The target is a DUF2922 domain-containing protein from Bacillaceae, and the binder is a nanobody (VHH). The binding site combines one face of a target helix with a neighboring strand near the end of the chain.

Target sequence: MPYHIKVYVIGREQPIYESIRDDGDVNKAAKSIDGALTENKIVSFGVMKEDEVLVRSENVTHVEITETSKS

Starting nanobody: QVQLQESGGGLVQPGGSLRLSCIASGRTSNIKATGWFRQVPGKERTFVSGISRSGLVRYYVNSVKGRFTISRDRAKNTVYLQMNSLKPEDTAVYYCAAAERYGYYDYWGQGTQVTVSS

Here is the predicted structure of the unmutated complex.
């Protein structure tokens, strides 16, 4: 089931990273992101427009995950 | 064990707002996520929104995104669901649930009725 991930940081209104994933269990994604942000000073969210998106965890205000309507 | 108590339900007109609260007590140290579910009579309980223990990861189903905001107050062991721009289709019993493992909700509250009607 597809889901949207948006990463927000201090000082910006728009997410610094967003992607649509359809790699299965959204709960696994939530677990992985929460763990990474709480255990690491710097987290990579992957490549966007050929640039790796690296974020200091302390600057993340929240990560929003939105699932499409139940199907 | 973990006990969950919801509050804040009620009757509101379309376009109105309600804030639901879920207070957790007991052995809460192993809870990884807290979520809200809702149920309309004759249908299965469905997930609405969830928040990680840290509060950093917040999850919404598409039908409530932009209208509902989940948050938590760790000092009070309380999770909130702010529901704005309520619609008649939001009418349901809302349940708070807590998970010791992501995706596996082990503990449930008794529910609070939300009715959106003119």
């Amino acid at each position: 089931m597809p889901y949207h991930i948006k990463v927000y940081v201090i000082g910006r209104e728009q997410p610094i990273y967003e992607s649509i994933r359809d790699d299965g269990d959204v709960n696994k994604a939530a677990k992985s992101i929460d763990g990474a942000l709480t255990e690491n000073k710097i987290v990579s969210f992957g490549v966007m427009k050929e640039d790796e998106v690296l974020v200091r965890s302390e600057n993340v205000t929240h990560v929003e995950i939105t699932e499409t309507s139940k199907s | 064990q973990v006990q969950l108590q919801e509050s804040g339900g009620g009757l509101v007109q379309p376009g109105g707002s309600l804030r639901l609260s879920c207070i957790a007590s007991g052995r809460t140290s192993n809870i990884k996520a807290t979520g809200w579910f809702r149920q309309v009579p004759g249908k299965e309980r469905t997930f609405v929104s969830g928040i990680s223990r840290s509060g950093l990861v917040r999850y919404y189903v598409n039908s409530v995104k932009g209208r509902f905001t989940i948050s938590r107050d760790r000092a009070k062991n309380t999770v909130y669901l702010q529901m704005n721009s309520l619609k008649p289709e939001d009418t349901a019993v809302y349940y708070c649930a807590a998970a010791e493992r992501y995706g596996y909700y082990d503990y449930w509250g008794q529910g609070t009725q939300v009715t959106v009607s003119s």

Residues are numbered sequentially along each chain, not by an antibody scheme. All structures and outcomes here are computed rather than measured, so real binding may differ.

At the start, the nanobody's CDR2 loop and adjoining framework form backbone hydrogen bonds with Val63, Ile65 and Glu67 of the target strand. Side chains from CDR2 and CDR3 meet the target helix around Ala30 and Asp34. Each trial mutates the running best, initially this starting nanobody, and is compared with it.

## Trial 1

In CDR2, Ser52 hydrogen-bonds to target Asp34, while Leu56 touches target Leu37 and bonds through its backbone to Val63. What do Ser52→Arg and Leu56→Ala do together?

They are predicted to destabilize the complex greatly, and no reliable binding arrangement emerges. Arginine may crowd the helix while alanine gives up hydrophobic contact, but the pair does not separate these effects.

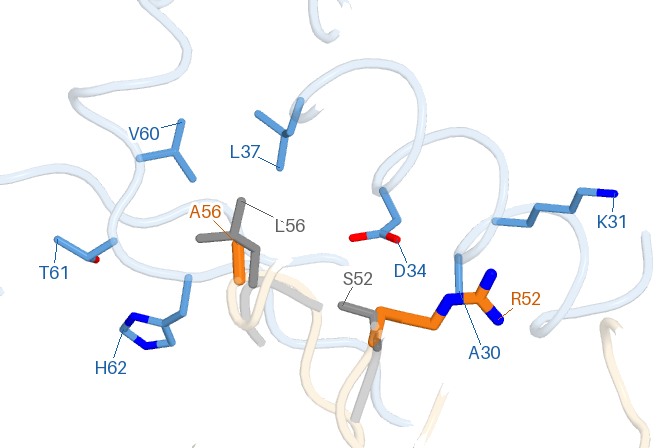
Ser52→Arg and Leu56→Ala, with old side chains gray, new ones orange, and target residues, including Asp34 and Leu37, blue. The close-ups each come from a single predicted structure, whose polar contacts are dashed; some don't hold up in repeat predictions, and the text doesn't count them.

## Trial 2

Tyr102 in CDR3 lies against target Ala30 and Lys31 and hydrogen-bonds to Asp34. What happens when Tyr102→Phe removes its hydroxyl?

The mutation is predicted to stabilize the complex greatly and is carried forward in the running best. Phe102 loses the hydrogen bond but rests against all three target residues. The ring may sit more comfortably without a hydroxyl that must shed water, especially since nanobody Ser52 and Ser54 already offer the aspartate polar partners.

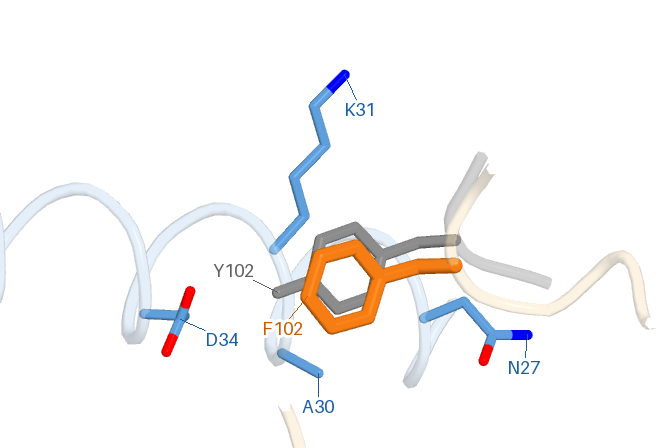
Tyr102→Phe beside target Asn27, Ala30, Lys31 and Asp34.

## Trial 3

Arg58 in CDR2 contacts target His62 and makes backbone hydrogen bonds with Val63 and Ile65, while nanobody Phe102 covers the helix. How does Arg58→Asn with Phe102→Ile fare?

A large destabilization is predicted, with the nanobody's placement left uncertain. Branched isoleucine may cover the helix less well than a flat ring, though asparagine could also contribute.

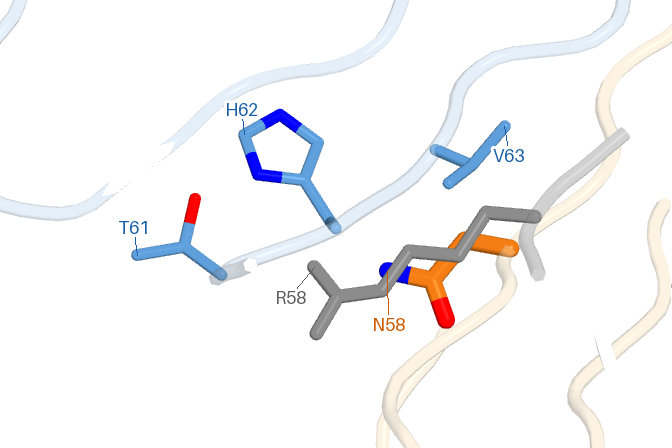
Arg58→Asn near target Thr61, His62 and Val63.

## Trial 4

Ser52 both touches and hydrogen-bonds to target Asp34. What does Ser52→Arg do on its own?

Even alone, it is predicted to destabilize the complex severely. Its contacts cannot be assigned with confidence. Although arginine's charge complements aspartate, the likely obstacle is space: a long side chain may not fit where a small hydroxyl does.

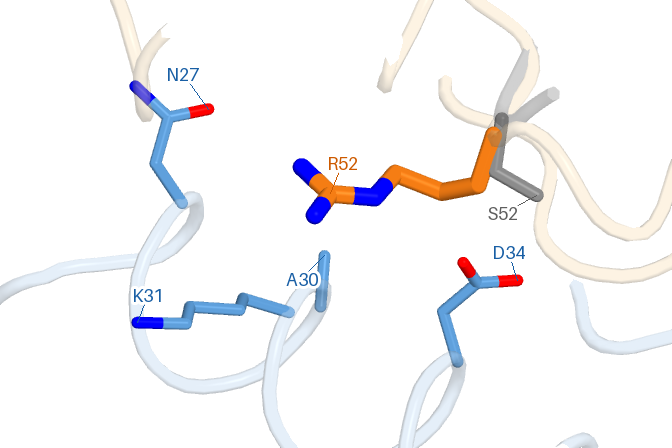
Ser52→Arg with target Asn27, Ala30, Lys31 and Asp34.

## Trial 5

Val57 in CDR2 nestles between target Ala30, Ile33 and Asp34 on the helix and Ile65 on the strand. What is the effect of Val57→His?

The complex is predicted to become far less stable, and no dependable structure results. A larger, polar ring probably suits this mostly hydrophobic groove poorly.

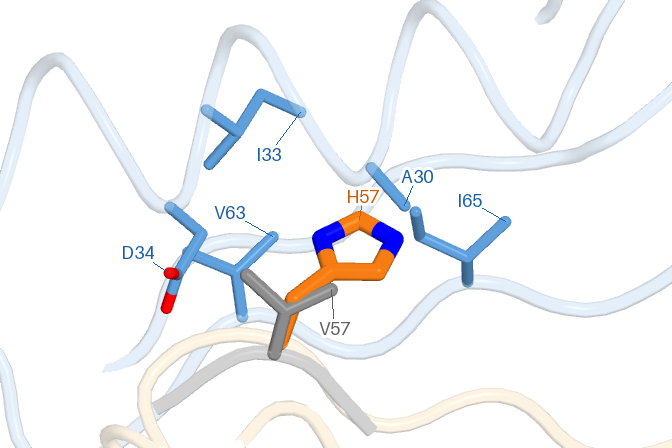
Val57→His, laid onto the earlier design's pose, among target Ala30, Ile33, Asp34 and Ile65.

## Trial 6

Ser29 in CDR1 has no consistent contact with the target. What follows from Ser29→Phe?

Predicted stability is essentially unchanged, so the running best keeps serine. Phenylalanine finds no lasting contact either, presumably because this position lies too far from the target for added hydrophobic surface to matter.

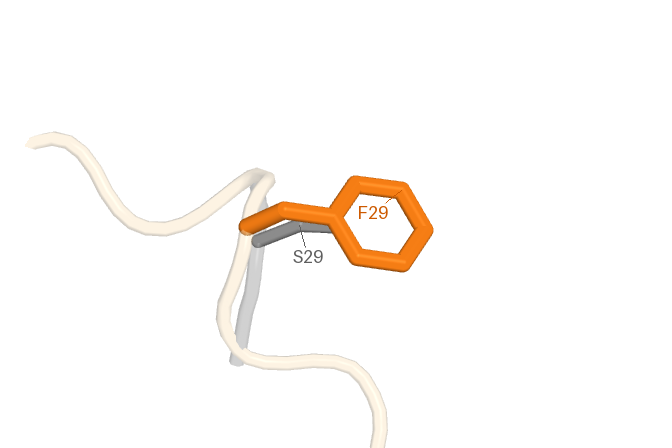
Ser29→Phe, with no target residue close enough to be drawn.

## Trial 7

Leu56 leans on target Leu37, and nanobody Phe102 on target Ala30, Lys31 and Asp34. How does the complex respond to Leu56→Val with Phe102→Trp?

The pair is predicted to destabilize it strongly. Val56 keeps the backbone bond to target Val63 but touches His62 instead of Leu37. Nanobody Trp102 retains target Ala30 and Lys31 but misses Asp34, and nanobody Val57 loses target Ile65. The shorter side chain, the larger ring or both may shift the fit.

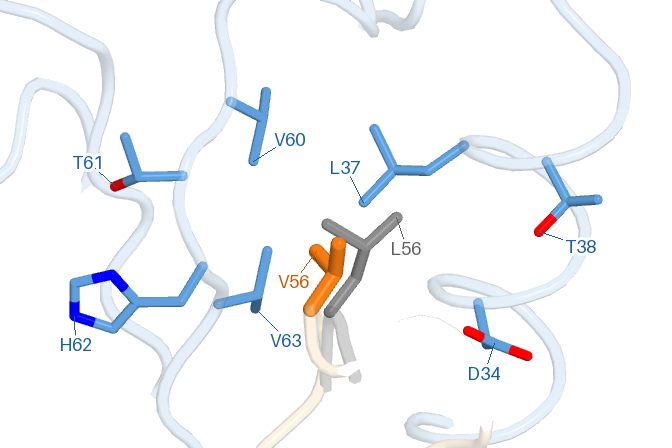
Leu56→Val near target Leu37, His62 and Val63.

## Trial 8

Val57 sits against target Ala30, Ile33 and Ile65, and also the acidic Asp34. What does the positive charge of Val57→Lys bring?

It brings a large predicted destabilization, with no well-defined binding mode. Any attraction to the aspartate is probably outweighed by the cost of placing a long, charged side chain among nonpolar groups.

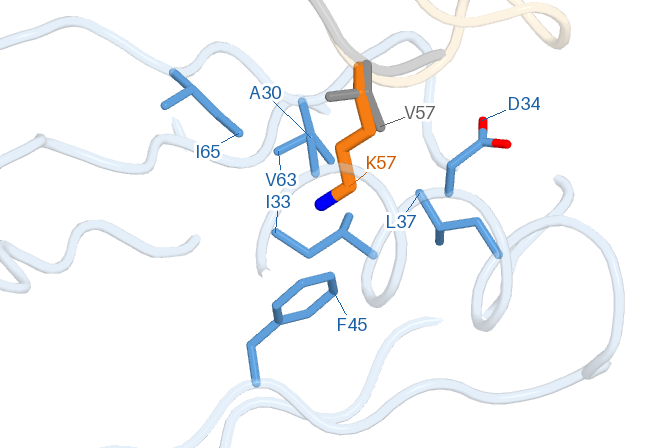
Val57→Lys, overlaid on the earlier design's pose, with target Ile33, Asp34, Phe45 and Ile65.

## Trial 9

Leu56 contacts target Leu37, and its neighbor Val57 occupies the groove between helix and strand. What if Leu56→Ser accompanies Val57→Lys?

This combination is also predicted to destabilize the complex greatly, leaving the interface unresolved. Lysine alone does similar damage, so serine's share is unknown, but making room next door provides no rescue.

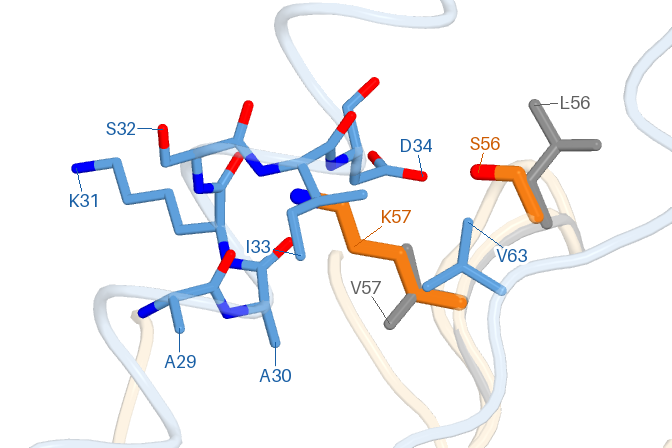
Leu56→Ser and Val57→Lys, placed on the earlier design's pose, near target Ala30, Ile33, Asp34 and Val63.

## Trial 10

The hydroxyl of Ser52 partners target Asp34. How does a short acidic replacement, Ser52→Asp, compare?

Predicted stability drops sharply, and no trustworthy contacts remain to inspect. Two neighboring carboxylates would likely repel each other. Together with the arginine result, this suggests a need for a small, neutral hydrogen-bond donor.

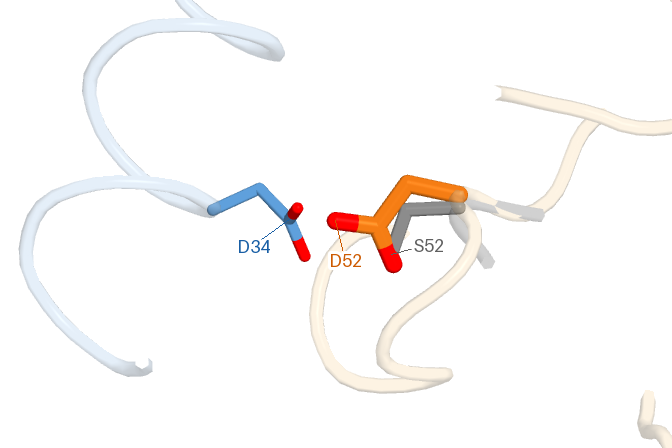
Ser52→Asp, superimposed on the earlier design's pose, beside target Asp34.

## Trial 11

The ring of Phe102 spans target Ala30, Lys31 and Asp34. What comes of Phe102→Ser?

Serine is predicted to destabilize the complex heavily, and the nanobody cannot be placed reliably. Such a small, polar side chain probably leaves bare the helix surface that the ring covers.

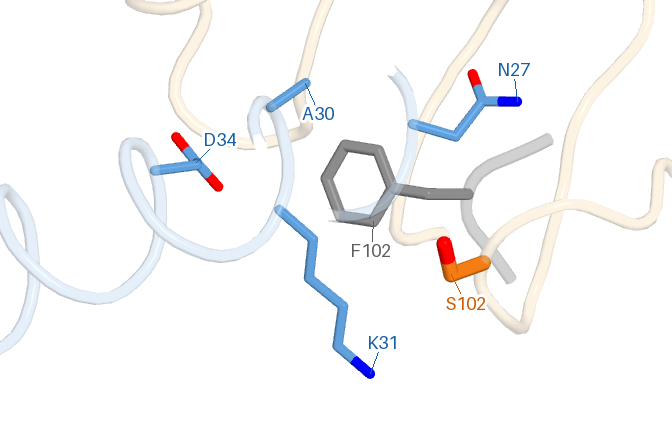
Phe102→Ser facing target Asn27, Ala30, Lys31 and Asp34.

## Trial 12

Tyr59 in CDR2 touches target Val26, Ile65 and Glu67, hydrogen-bonding to the glutamate, while nanobody Phe102 lies on the helix. What results from Tyr59→Phe with Phe102→Thr?

The prediction is a much less stable complex of uncertain geometry. Losing the ring at 102 is a plausible cause, given the serine result, but the missing hydroxyl at 59 is not tested separately.

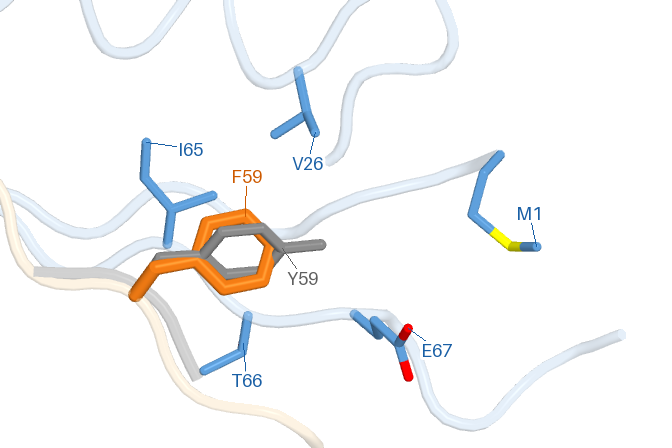
Tyr59→Phe with target Val26, Ile65 and Glu67.

## Trial 13

Arg58 runs along the target strand beside His62, and nanobody Phe102 meets the helix. How do two branched replacements, Arg58→Thr and Phe102→Val, perform?

Together they are predicted to destabilize the complex by a wide margin, with no convincing bound arrangement. Threonine generally suits strands, so valine's short reach may be the problem, although neither mutation is isolated.

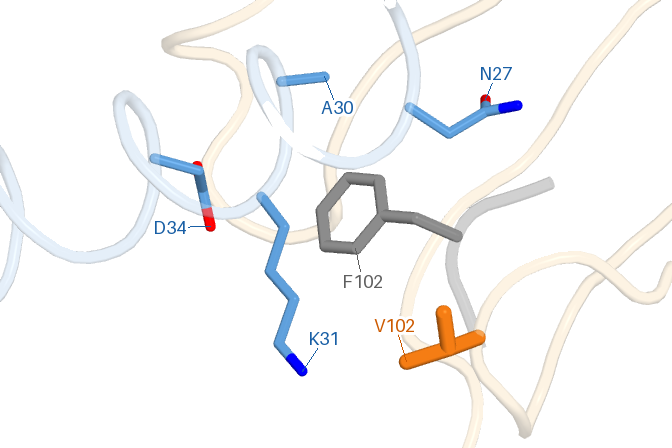
Phe102→Val, laid onto the earlier design's pose, near target Ala30, Lys31 and Asp34.

## Trial 14

Val57 is surrounded by target Ala30, Ile33, Asp34 and Ile65. What does Val57→Leu, which stays hydrophobic, do here?

Modest as it looks, the mutation is predicted to destabilize the complex greatly, and the new contacts are unclear. Leucine adds a carbon and branches farther from the backbone, so the groove seems to select for size and shape as well as hydrophobicity.

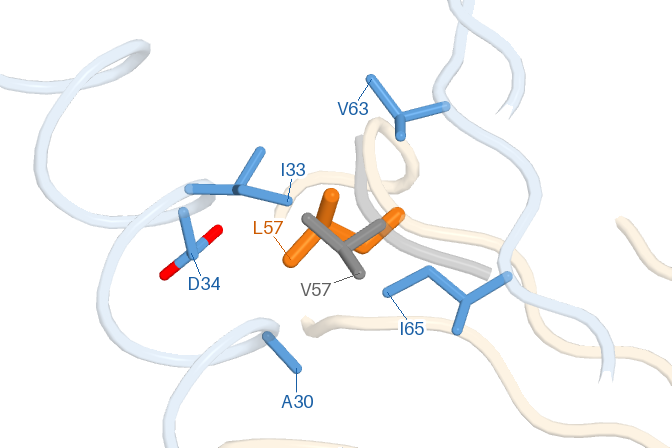
Val57→Leu among target Ala30, Ile33, Asp34, Val63 and Ile65.

## Trial 15

Val57 points into the groove, while the adjacent Arg58 contacts target His62. What happens with Val57→Trp and Arg58→Met?

Severe destabilization is predicted, and the partners settle into no clear orientation. Tryptophan is probably too bulky for a position that disfavors even leucine; methionine's effect cannot be separated.

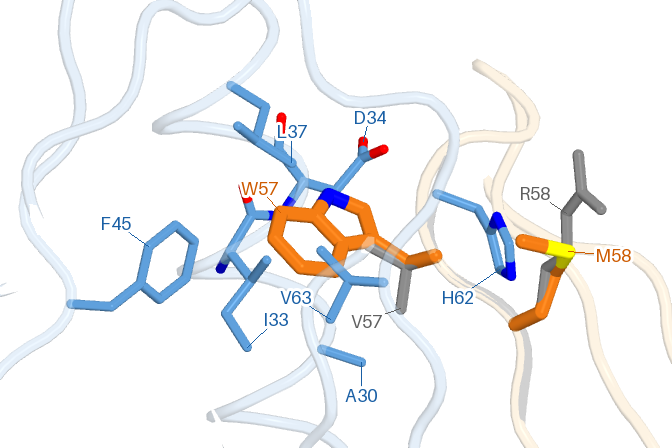
Val57→Trp and Arg58→Met, overlaid on the earlier design's pose, with target Ile33, Leu37, Phe45 and His62.

## Trial 16

Phe102 presents an aromatic surface to target Ala30, Lys31 and Asp34. How does the nonpolar substitution Phe102→Met turn out?

It is predicted to destabilize the complex markedly. Met102 touches only target Lys31. A flexible chain apparently cannot reproduce the broad coverage of a rigid, flat ring.

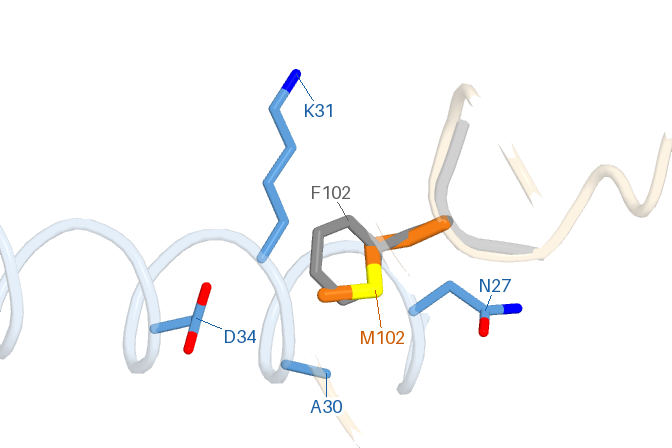
Phe102→Met beside target Asn27, Ala30, Lys31 and Asp34.

## Trial 17

Ser52 and Phe102 both contact target Asp34, through a hydrogen bond and a ring respectively. Where does Ser52→Lys with Phe102→Ser lead?

It leads to a large predicted loss of stability and no credible interface. Serine at 102 is already damaging alone, and lysine fails to compensate, perhaps because, like arginine, it is too long for position 52.

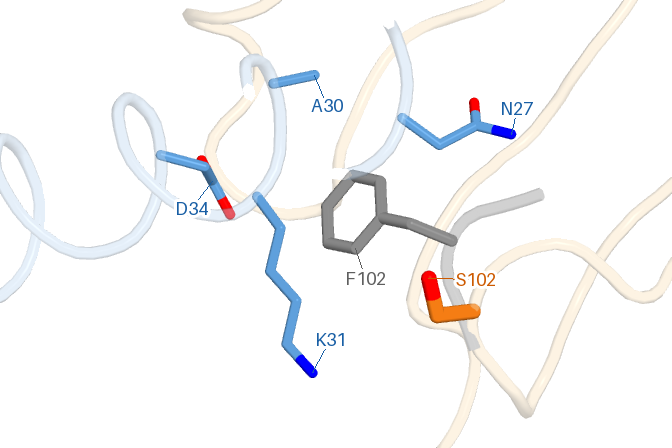
Phe102→Ser near target Ala30, Lys31 and Asp34.

## Trial 18

Val57 bridges the target helix and strand, and Arg58 rests against target His62. What is the outcome of Val57→Ile with Arg58→Met?

These mutations are predicted to destabilize the complex greatly, leaving its structure in doubt. Isoleucine preserves valine's branching, yet one extra carbon may overfill the groove. Methionine could also be responsible.

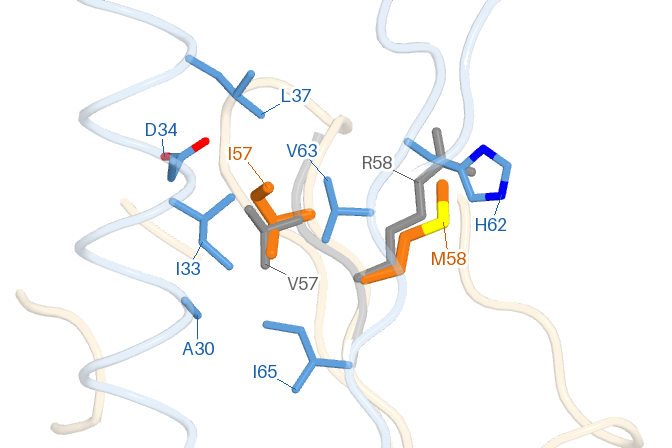
Val57→Ile and Arg58→Met with target Ile33, Asp34, His62 and Ile65.

## Trial 19

Arg58 touches target His62 and pairs with the backbone of Val63 and Ile65; nanobody Tyr59 contacts target Val26 and Ile65 and hydrogen-bonds to Glu67. What do Arg58→Ile and Tyr59→Met do?

They are predicted to stabilize the complex, and both join the running best. Ile58 keeps arginine's contacts, while Met59 touches only target Val26. Elsewhere, target Glu67 gains a contact with nanobody Phe47 and regains a backbone hydrogen bond with nanobody Asn62. Isoleucine's preference for strands may support the pairing, or methionine may let the framework settle closer, but neither can be credited alone.

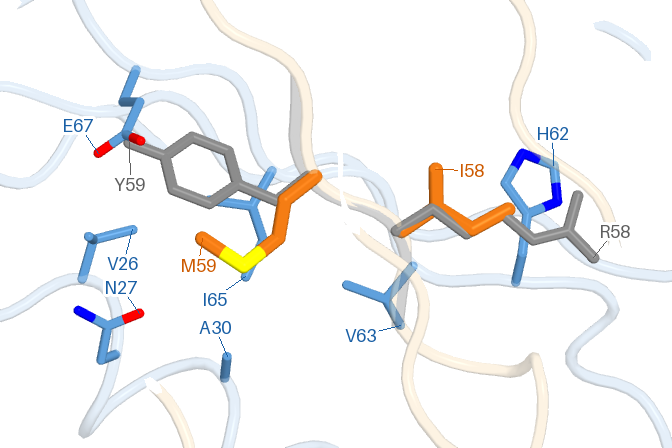
Arg58→Ile and Tyr59→Met near target Val26, His62, Ile65 and Glu67.

## What this target wants from a binder

The best design overall carries Tyr102→Phe, Arg58→Ile and Tyr59→Met. Its complex is predicted to be far more stable than the starting one, with moderate confidence in the modelled interface.

Final nanobody: QVQLQESGGGLVQPGGSLRLSCIASGRTSNIKATGWFRQVPGKERTFVSGISRSGLVIMYVNSVKGRFTISRDRAKNTVYLQMNSLKPEDTAVYYCAAAERFGYYDYWGQGTQVTVSS

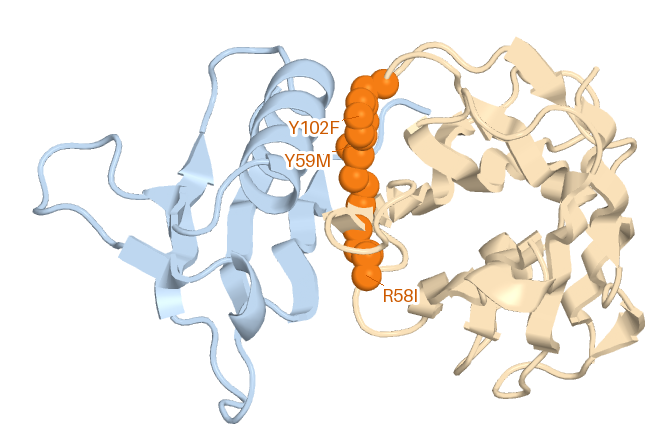
The whole final complex, with the target pale blue, the nanobody pale orange and the side chains that differ from the start as orange spheres.

The predictions favor a binder that pairs with the strand while fitting closely against the helix. Nanobody positions 56, 58, 60 and 62 supply backbone hydrogen bonds to target Val63, Ile65 and Glu67, and nanobody Lys65 forms a salt bridge with target Glu64. Ile58 and Met59 are favored as a pair. Nanobody Leu56 covers target Leu37, though its importance is never tested alone.

Along the helix, the predictions favor compact valine at 57, a plain phenyl ring at 102, and small, neutral serine at 52, which shares target Asp34 with nanobody Ser54. They argue against either charge at 52, larger or polar side chains at 57, and a ring hydroxyl, a small polar residue or a flexible chain at 102.